# Binder swaps against an Enterococcus faecalis McbB family protein

The target is an McbB family protein from Enterococcus faecalis.

Target sequence: MYKVNPFIWHDLSEKETFFQTKLSSIIITNKNLVRMLKDLEKNEVINFEESLLSNYFRSNMINNVLVFLEENKLIKKLDIENNKVNEVLVYTDDSEFSELFDYVFSEKFTISHQSSISHLESKNMDGKLLIVFLKAFNFKEYENIVNIAKEKNVVIKIIFSYNHHIYFSSFYKR

Starting binder: QFRFTPKAKEAFKKALKYAIFFDDDYDDPSDVFFYLRYNEDDNTFELYEVWEDDDGDILRRLIFRFR

Computed backbone of the complex, before any changes:
């Protein structure tokens, strides 16, 4: 199982197409590879099994193509259980989020809802994920939460509502 | 404030699954983020990833639409 890293592309000529992700850029000349990547973008493909590549490449080429795509950050291999995170701590100012999170994830994780961020300072956070939803965004509260996560060496993701959008930080501490 | 209609809740669930299971590793959350918005023109919710390239340009890429 592989994730498609979101990318933009631009044809430079009939033979060369430029691809860019947040991590990398590359010019690709292989016509089947360009066609595959454009199809992934057109069809809004988030993830795929390696068998998808059989529509574009012979079976003996598939592993080489996957290695090339990974090295250039166009895809990422999904590690199904390489990360041992089974416990998720949830802090939120919105009880509706707490119910929604339970509905979506209760069969996947052991979920612990936190009434206060300050209570996390006394907990063992090793190997746990902290999910934060702030319906009422406050930058001072945001900074405090980030500082606690750094002190506790915990992986955190902060989600907040602002200006008719829902924003998702990418904060990943290893 | 983002309004949580039933359709918006379903779009948010999909975005949340993406955020938990498919998000990339990144050291600085201020440089890369993604967001969910409502597109009034076609009545869809859209999840975008946003980043800054080496030249300082802000780039945005659609991850998915939810109709």
């Amino acid at each position: 199982m592989y994730k498609v890293n979101p990318f933009i592309w631009h044809d430079l000529s009939e033979k060369e197409t430029f691809f860019q992700t947040k991590l990398s850029s590359i010019i690709i000349t292989n016509k089947n590879l360009v066609r595959m990547l454009k199809d992934l973008e057109k069809n809004e493909v988030i993830n795929f099994e390696e068998s998808l590549l059989s529509n574009y490449f012979r079976s003996n080429m598939i592993n080489n193509v996957l290695v090339f795509l990974e090295e250039n950050k166009l895809i990422k291999k999904l590690d199904i259980e390489n990360n041992k995170v089974n416990e998720v701590l949830v802090y939120t100012d919105d009880s509706e989020f707490s119910e929604l999170f339970d509905y979506v994830f209760s069969e996947k994780f052991t979920i612990s809802h936190q009434s206060s961020i300050s209570h996390l300072e006394s907990k063992n956070m090793d190997g746990k994920l902290l999910i934060v939803f702030l319906k009422a965004f406050n930058f001072k509260e945001y900074e405090n939460i980030v500082n606690i996560a750094k002190e506790k060496n915990v992986v955190i993701k902060i989600i907040f509502s602002y200006n008719h959008h829902i924003y998702f930080s990418s904060f990943y501490k290893r | 404030q983002f309004r949580f209609t039933p359709k918006a809740k379903e779009a948010f669930k999909k975005a949340l699954k993406y955020a938990i299971f498919f998000d990339d590793d990144y050291d600085d959350p201020s440089d890369v983020f993604f967001y969910l918005r409502y597109n009034e023109d076609d009545n869809t919710f859209e999840l975008y990833e946003v980043w800054e390239d080496d030249d300082g340009d802000i780039l945005r890429r659609l991850i998915f639409r939810f109709r």

All structures and binding effects described here are predicted by computer, and none has been measured.

## Trial 1: L36P

What does L36P do in the binder's first strand?

It is predicted to diminish binding sharply, and Leu36 stays. Leucine pairs its backbone with target Ile166, whereas the variant cannot be placed reliably. Proline lacks an amide hydrogen and probably disrupts this strand pairing.

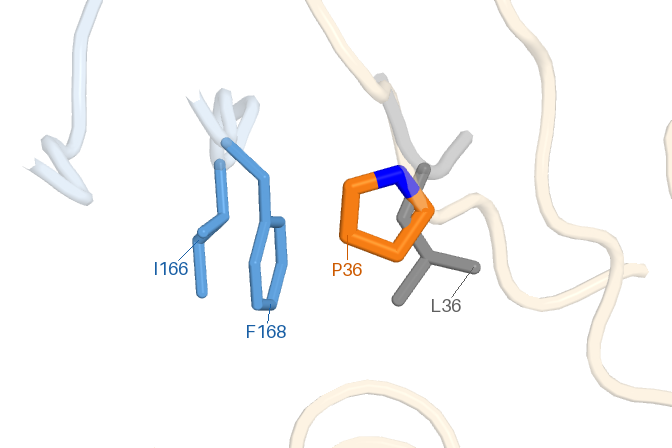
L36P beside target Ile166 and Phe168, with the old side chain gray, the new one orange and target residues blue. Throughout, dashed lines are the polar contacts of just the one model drawn; the discussion ignores those that don't recur across predictions.

## Trial 2: Y18W, P29Y, L47M, F64L

How do Y18W in the helix, P29Y in a loop, and L47M and F64L in the strands fare together?

The variant is predicted to bind worse and is dropped. Trp18 keeps target Ile46 and adds Pro6, while Met47 meets target Phe168 as leucine does. Tyr29 loses proline's faint contacts, and Leu64 leaves target Ile46. No single swap can be blamed.

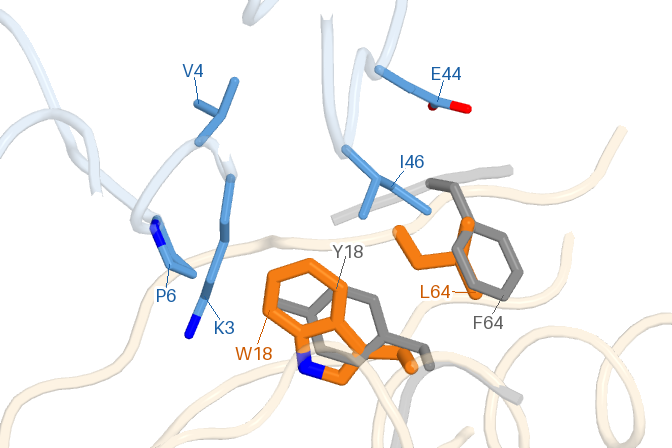
Y18W and F64L with target Pro6, Glu44 and Ile46.

## Trial 3: R61E

What follows the charge reversal R61E in the third strand?

The swap is predicted to impair binding, so Arg61 remains. Both side chains touch target Pro6, but only arginine reaches target Glu41, whose negative charge may repel glutamate.

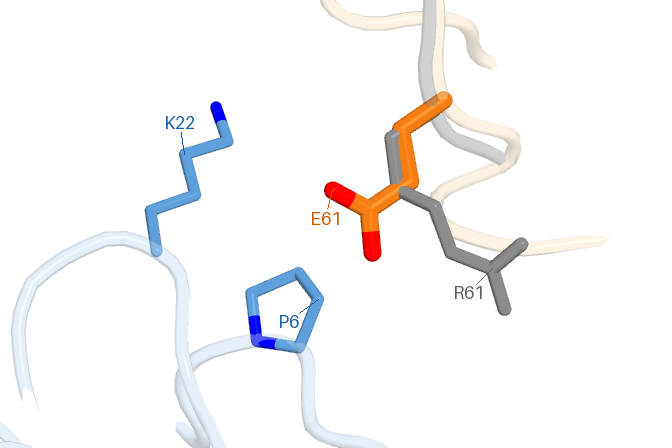
R61E near target Pro6 and Lys22, with the old binder overlaid on the new pose.

## Trial 4: F4Y, K17E, F22I, H34 from Phe (F34H)

What comes of combining F4Y in the opening loop, K17E and F22I in the helix, and F34H in the first strand?

The combination is predicted to boost binding and becomes the working design. Tyr4 trades target Phe133 for Asp94, Glu96 and Leu100, hydrogen bonding to Asp94. Glu17 exchanges contact with target Val104 and Phe105 for a salt bridge to Lys108. Ile22 touches less of the target than phenylalanine, and His34 preserves backbone pairing with target Phe168. The new polar contacts may help, but none is tested alone.

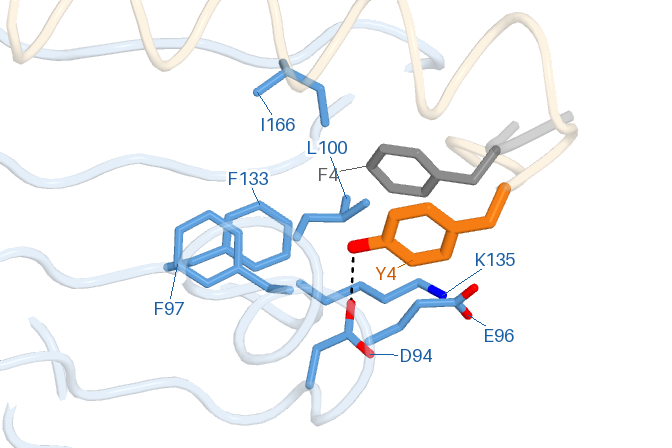
F4Y among target Asp94, Glu96, Leu100 and Phe133.

## Trial 5: I20F

Does a ring suit the helix in I20F?

The variant is predicted to bind worse, and Ile20 stays. Phenylalanine keeps target Phe105, Phe109 and Ile131, leaves Lys157, and adds Phe101, Leu129 and Phe171. However, binder Glu17 and Asp23 lose salt bridges, suggesting that the extra bulk shifts its neighbors.

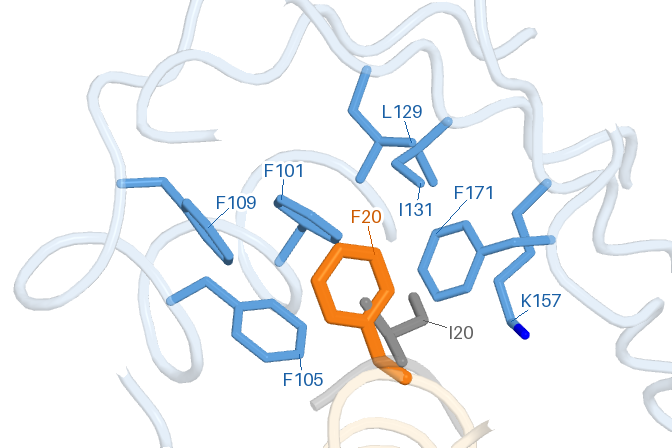
I20F amid target Phe101, Phe105, Phe109 and Ile131.

## Trial 6: A15L

How does the helix respond to A15L?

This swap is predicted to impair binding severely and is discarded. Ala15 rests against target Phe168, while leucine yields no dependable arrangement of the complex. There is probably room for little more than a methyl group.

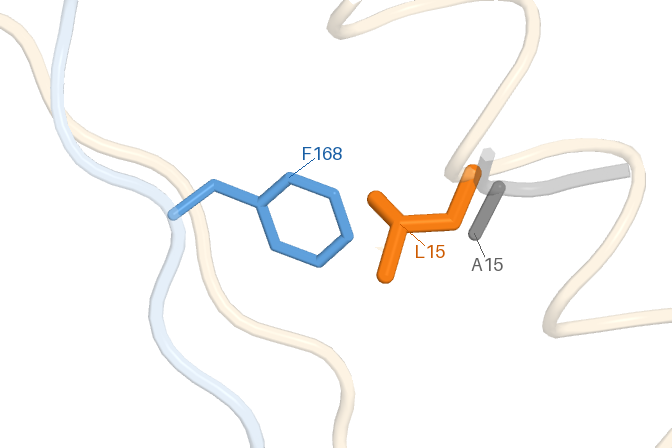
A15L next to target Phe168.

## Trial 7: V32N

What happens when V32N makes the loop before the first strand more polar?

It is predicted to improve binding and joins the working design. Both residues touch target Lys22 and share a backbone hydrogen bond with Ser170. Binder Pro29 gains contact with target Phe171, but the contacts offer no clear explanation.

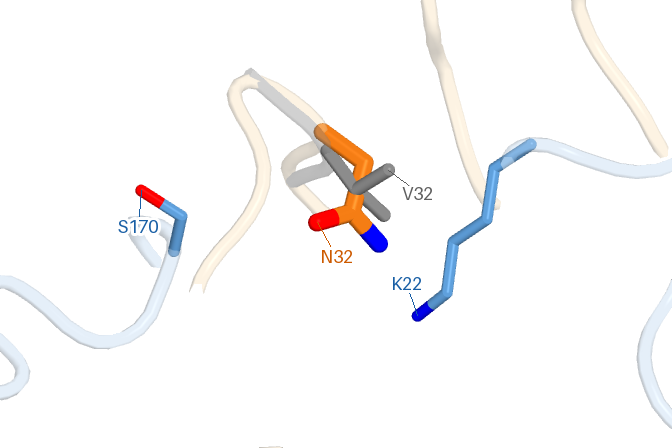
V32N with target Lys22 and Ser170.

## Trial 8: E49W

How does E49W play out in the second strand?

The variant is predicted to bind better, and Trp49 is carried forward. Glu49 touches only target Pro6 at this stage, whereas tryptophan spans Pro6 and Lys22. Its broad ring plausibly covers both the proline and the lysine's hydrocarbon stem.

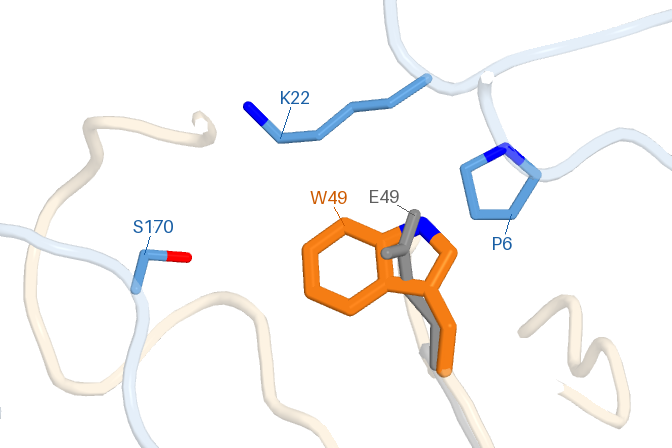
E49W beside target Pro6, Lys22 and Ser170.

## Trial 9: F12W

What does enlarging a helix aromatic with F12W do?

It is predicted to diminish binding greatly, so Phe12 remains. Either ring sits among target Phe97, Leu100, Phe133, Ile159, Ile166 and Phe168. These unchanged partners do not explain the loss, though tryptophan may be too large for this hydrophobic pocket.

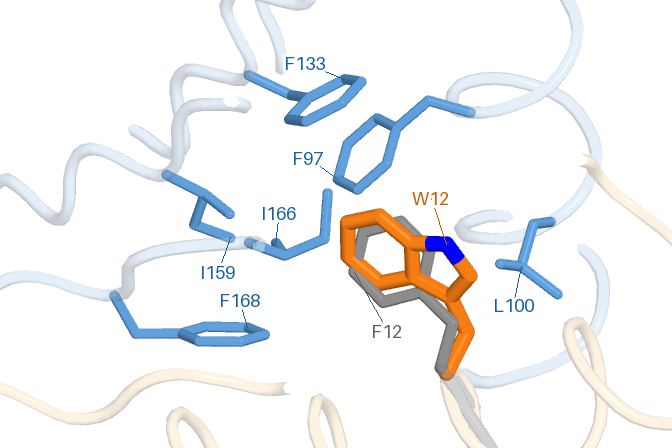
F12W among target Phe97, Phe133, Ile166 and Phe168.

## Trial 10: F2L

Does F2L, near the binder's amino terminus, matter?

Predicted binding is about the same, and Phe2 is retained. Leucine keeps the contact with target Ile166 and adds Phe133, so either hydrophobic side chain seems adequate.

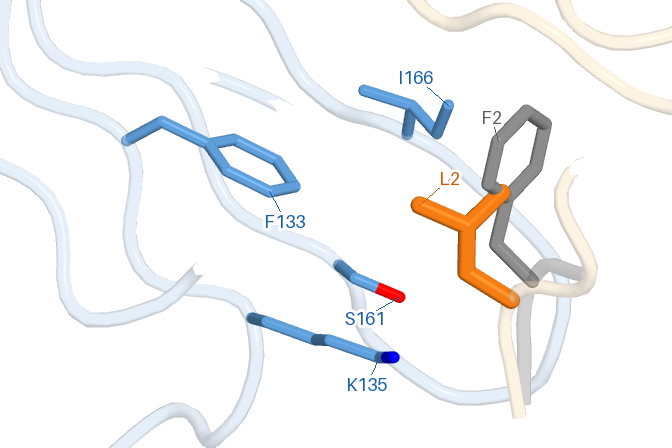
F2L near target Phe133 and Ile166.

## Trial 11: W51Q

What is the effect of W51Q in the second strand?

The swap is predicted to impair binding and is set aside. Trp51 lies against target Ile8, Thr21 and Lys22, while glutamine only grazes Lys22. The smaller, polar side chain apparently cannot cover this patch.

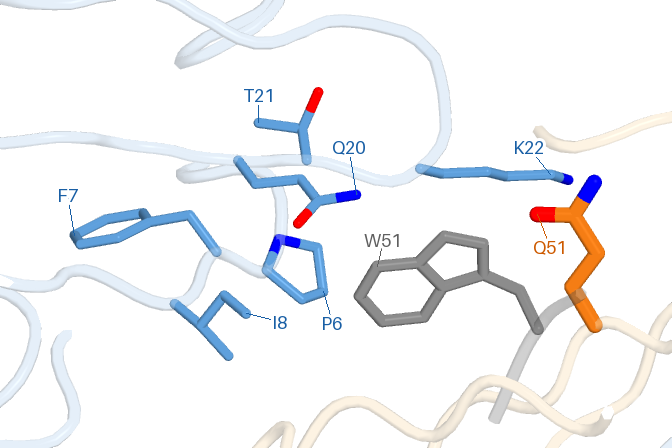
W51Q with target Ile8, Thr21 and Lys22.

## Trial 12: E10S

What if E10S removes a charge from the helix?

Binding is predicted to hold roughly steady, and Glu10 stays. Glutamate only brushes target Tyr103 and serine finds no lasting partner, so this position probably contributes little.

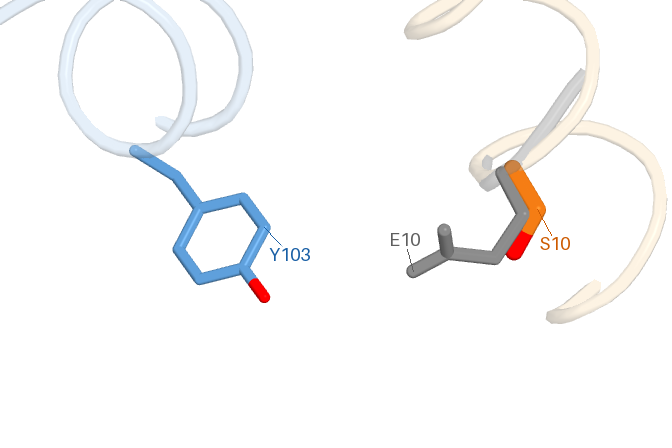
E10S near target Tyr103.

## Trial 13: W51E

How does the second strand take an acid with W51E?

The variant is predicted to bind far worse, leaving Trp51 in place. Glutamate gives up target Ile8, Thr21 and Lys22 and settles against nothing else. Since the loss exceeds that with glutamine, charge may add to the cost of removing the ring.

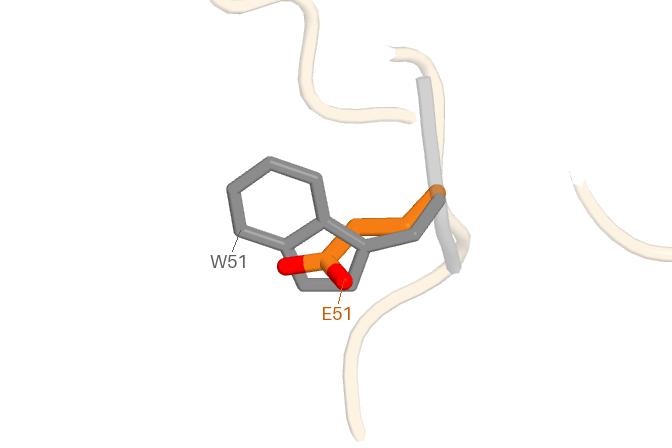
W51E, with the old binder overlaid on the new pose and no target residue close enough to draw.

## Trial 14: F12E, E17P, F33Y, R37L

What results from F12E and E17P in the helix, plus F33Y and R37L in the first strand?

Together they are predicted to diminish binding drastically and are rejected. In the working design, Phe12 fills its pocket, while Glu17, Phe33 and Arg37 touch target Val104, Tyr167 and His165, respectively. The variant has no trustworthy placement. A buried charge and a helix proline are both plausible causes, but this trial cannot separate the swaps.

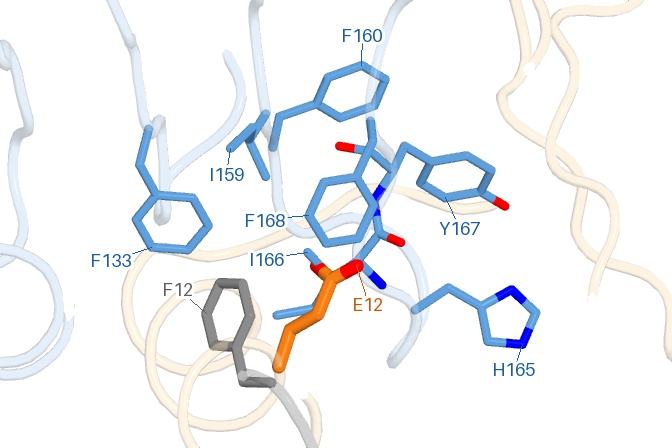
F12E near target Phe133, Ile159, Ile166 and Phe168, with the variant overlaid on the earlier pose.

## Trial 15: Y26P

How does Y26P affect the loop after the helix?

It is predicted to impair binding heavily, and Tyr26 is kept. Tyrosine contacts target Val155, Phe171 and Lys173; proline retains only Phe171 of these and adds Leu129. Losing the aromatic ring and constraining the backbone may both matter.

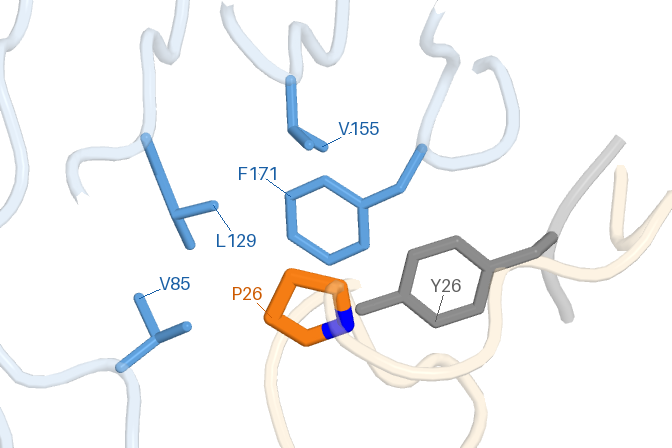
Y26P near target Leu129, Val155 and Phe171, with the old binder overlaid on the new pose.

## Trial 16: N32D

What does N32D do by adding a charge to the same loop?

The variant is predicted to bind worse, so Asn32 stays. Asparagine simply touches target Lys22, while aspartate forms a salt bridge with it and a backbone hydrogen bond with target Ser170. Those gains leave the result unexplained, though nearby binder aspartates might repel another acid.

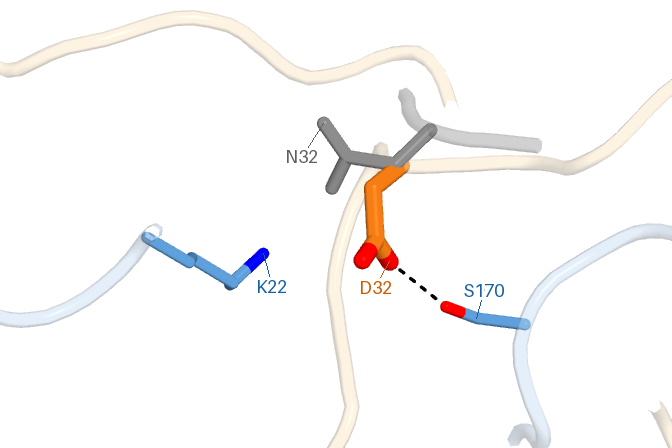
N32D beside target Lys22 and Ser170.

## Trial 17: E17Q, A19R, F21L, Y26W

How do the helix swaps E17Q, A19R and F21L fare with the loop swap Y26W?

The set is predicted to diminish binding and is not adopted. Gln17 and Leu21 keep their predecessors' partners. Arg19 replaces alanine's backbone hydrogen bond to target Lys157 with a positive charge near that lysine. Trp26 leaves target Val155, Phe171 and Lys173 for Val85 and Leu129. Repulsion or the displaced ring could be responsible.

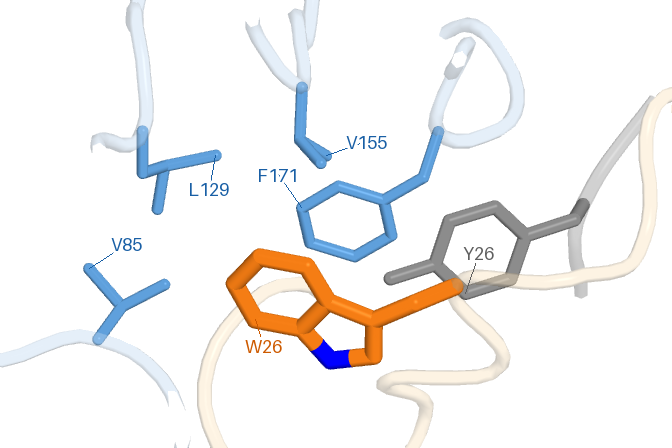
Y26W near target Val85, Leu129, Val155 and Phe171, with the old binder overlaid on the new pose.

## Trial 18: Y35Q, L47E, R61N, R65M

What do Y35Q, L47E, R61N and R65M do across the strands?

This variant is predicted to bind much worse, and the working design stands. Gln35 still meets target His165 and Tyr167. Glu47, however, loses target Phe168, Asn61 loses target Pro6, Phe7 and Glu41, and Met65 loses the salt bridge to target Glu44. Any of these losses could contribute.

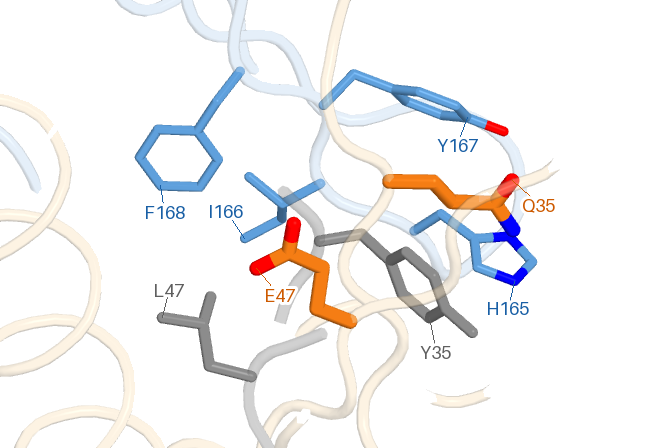
Y35Q and L47E with target His165, Ile166, Tyr167 and Phe168.

## The resulting design

The best design carries F4Y, K17E, F22I, V32N, F34H and E49W, and is predicted to bind far better than the starting binder.

Final binder: QFRYTPKAKEAFKKALEYAIFIDDDYDDPSDNFHYLRYNEDDNTFELYWVWEDDDGDILRRLIFRFR

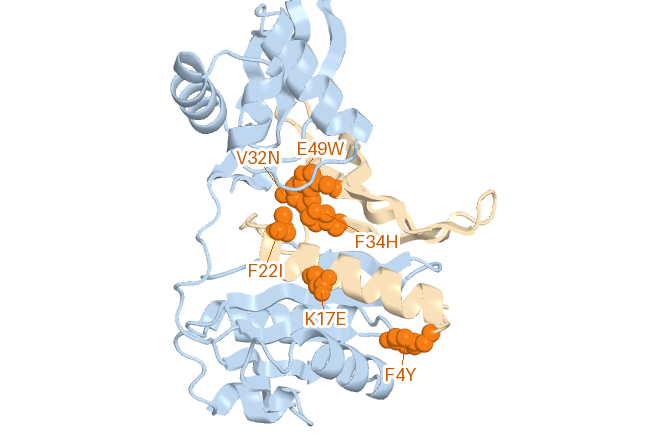
The whole final complex, with the target pale blue, the binder pale orange and changed side chains as orange spheres.

## What does this target want from a binder?

The predictions favor a helix whose side chains match the target's hydrophobic face in size: binder Phe12, Ala15 and Ile20 each outperform a larger replacement. Alongside it, binder positions 34 and 36 need backbones able to pair with target Phe168 and Ile166.

They also favor broad aromatics at binder positions 49 and 51, covering target Pro6, Ile8 and Lys22. The binder's long loop does best with Tyr26 and neutral, polar Asn32, and its Arg61 suits target Glu41. Binder Tyr4, Leu47 and Arg65 look useful, though only grouped swaps support them.

The changes to avoid are extra bulk at binder positions 12, 15 and 20, proline at 26 or 36, and acids at 32, 51 or 61.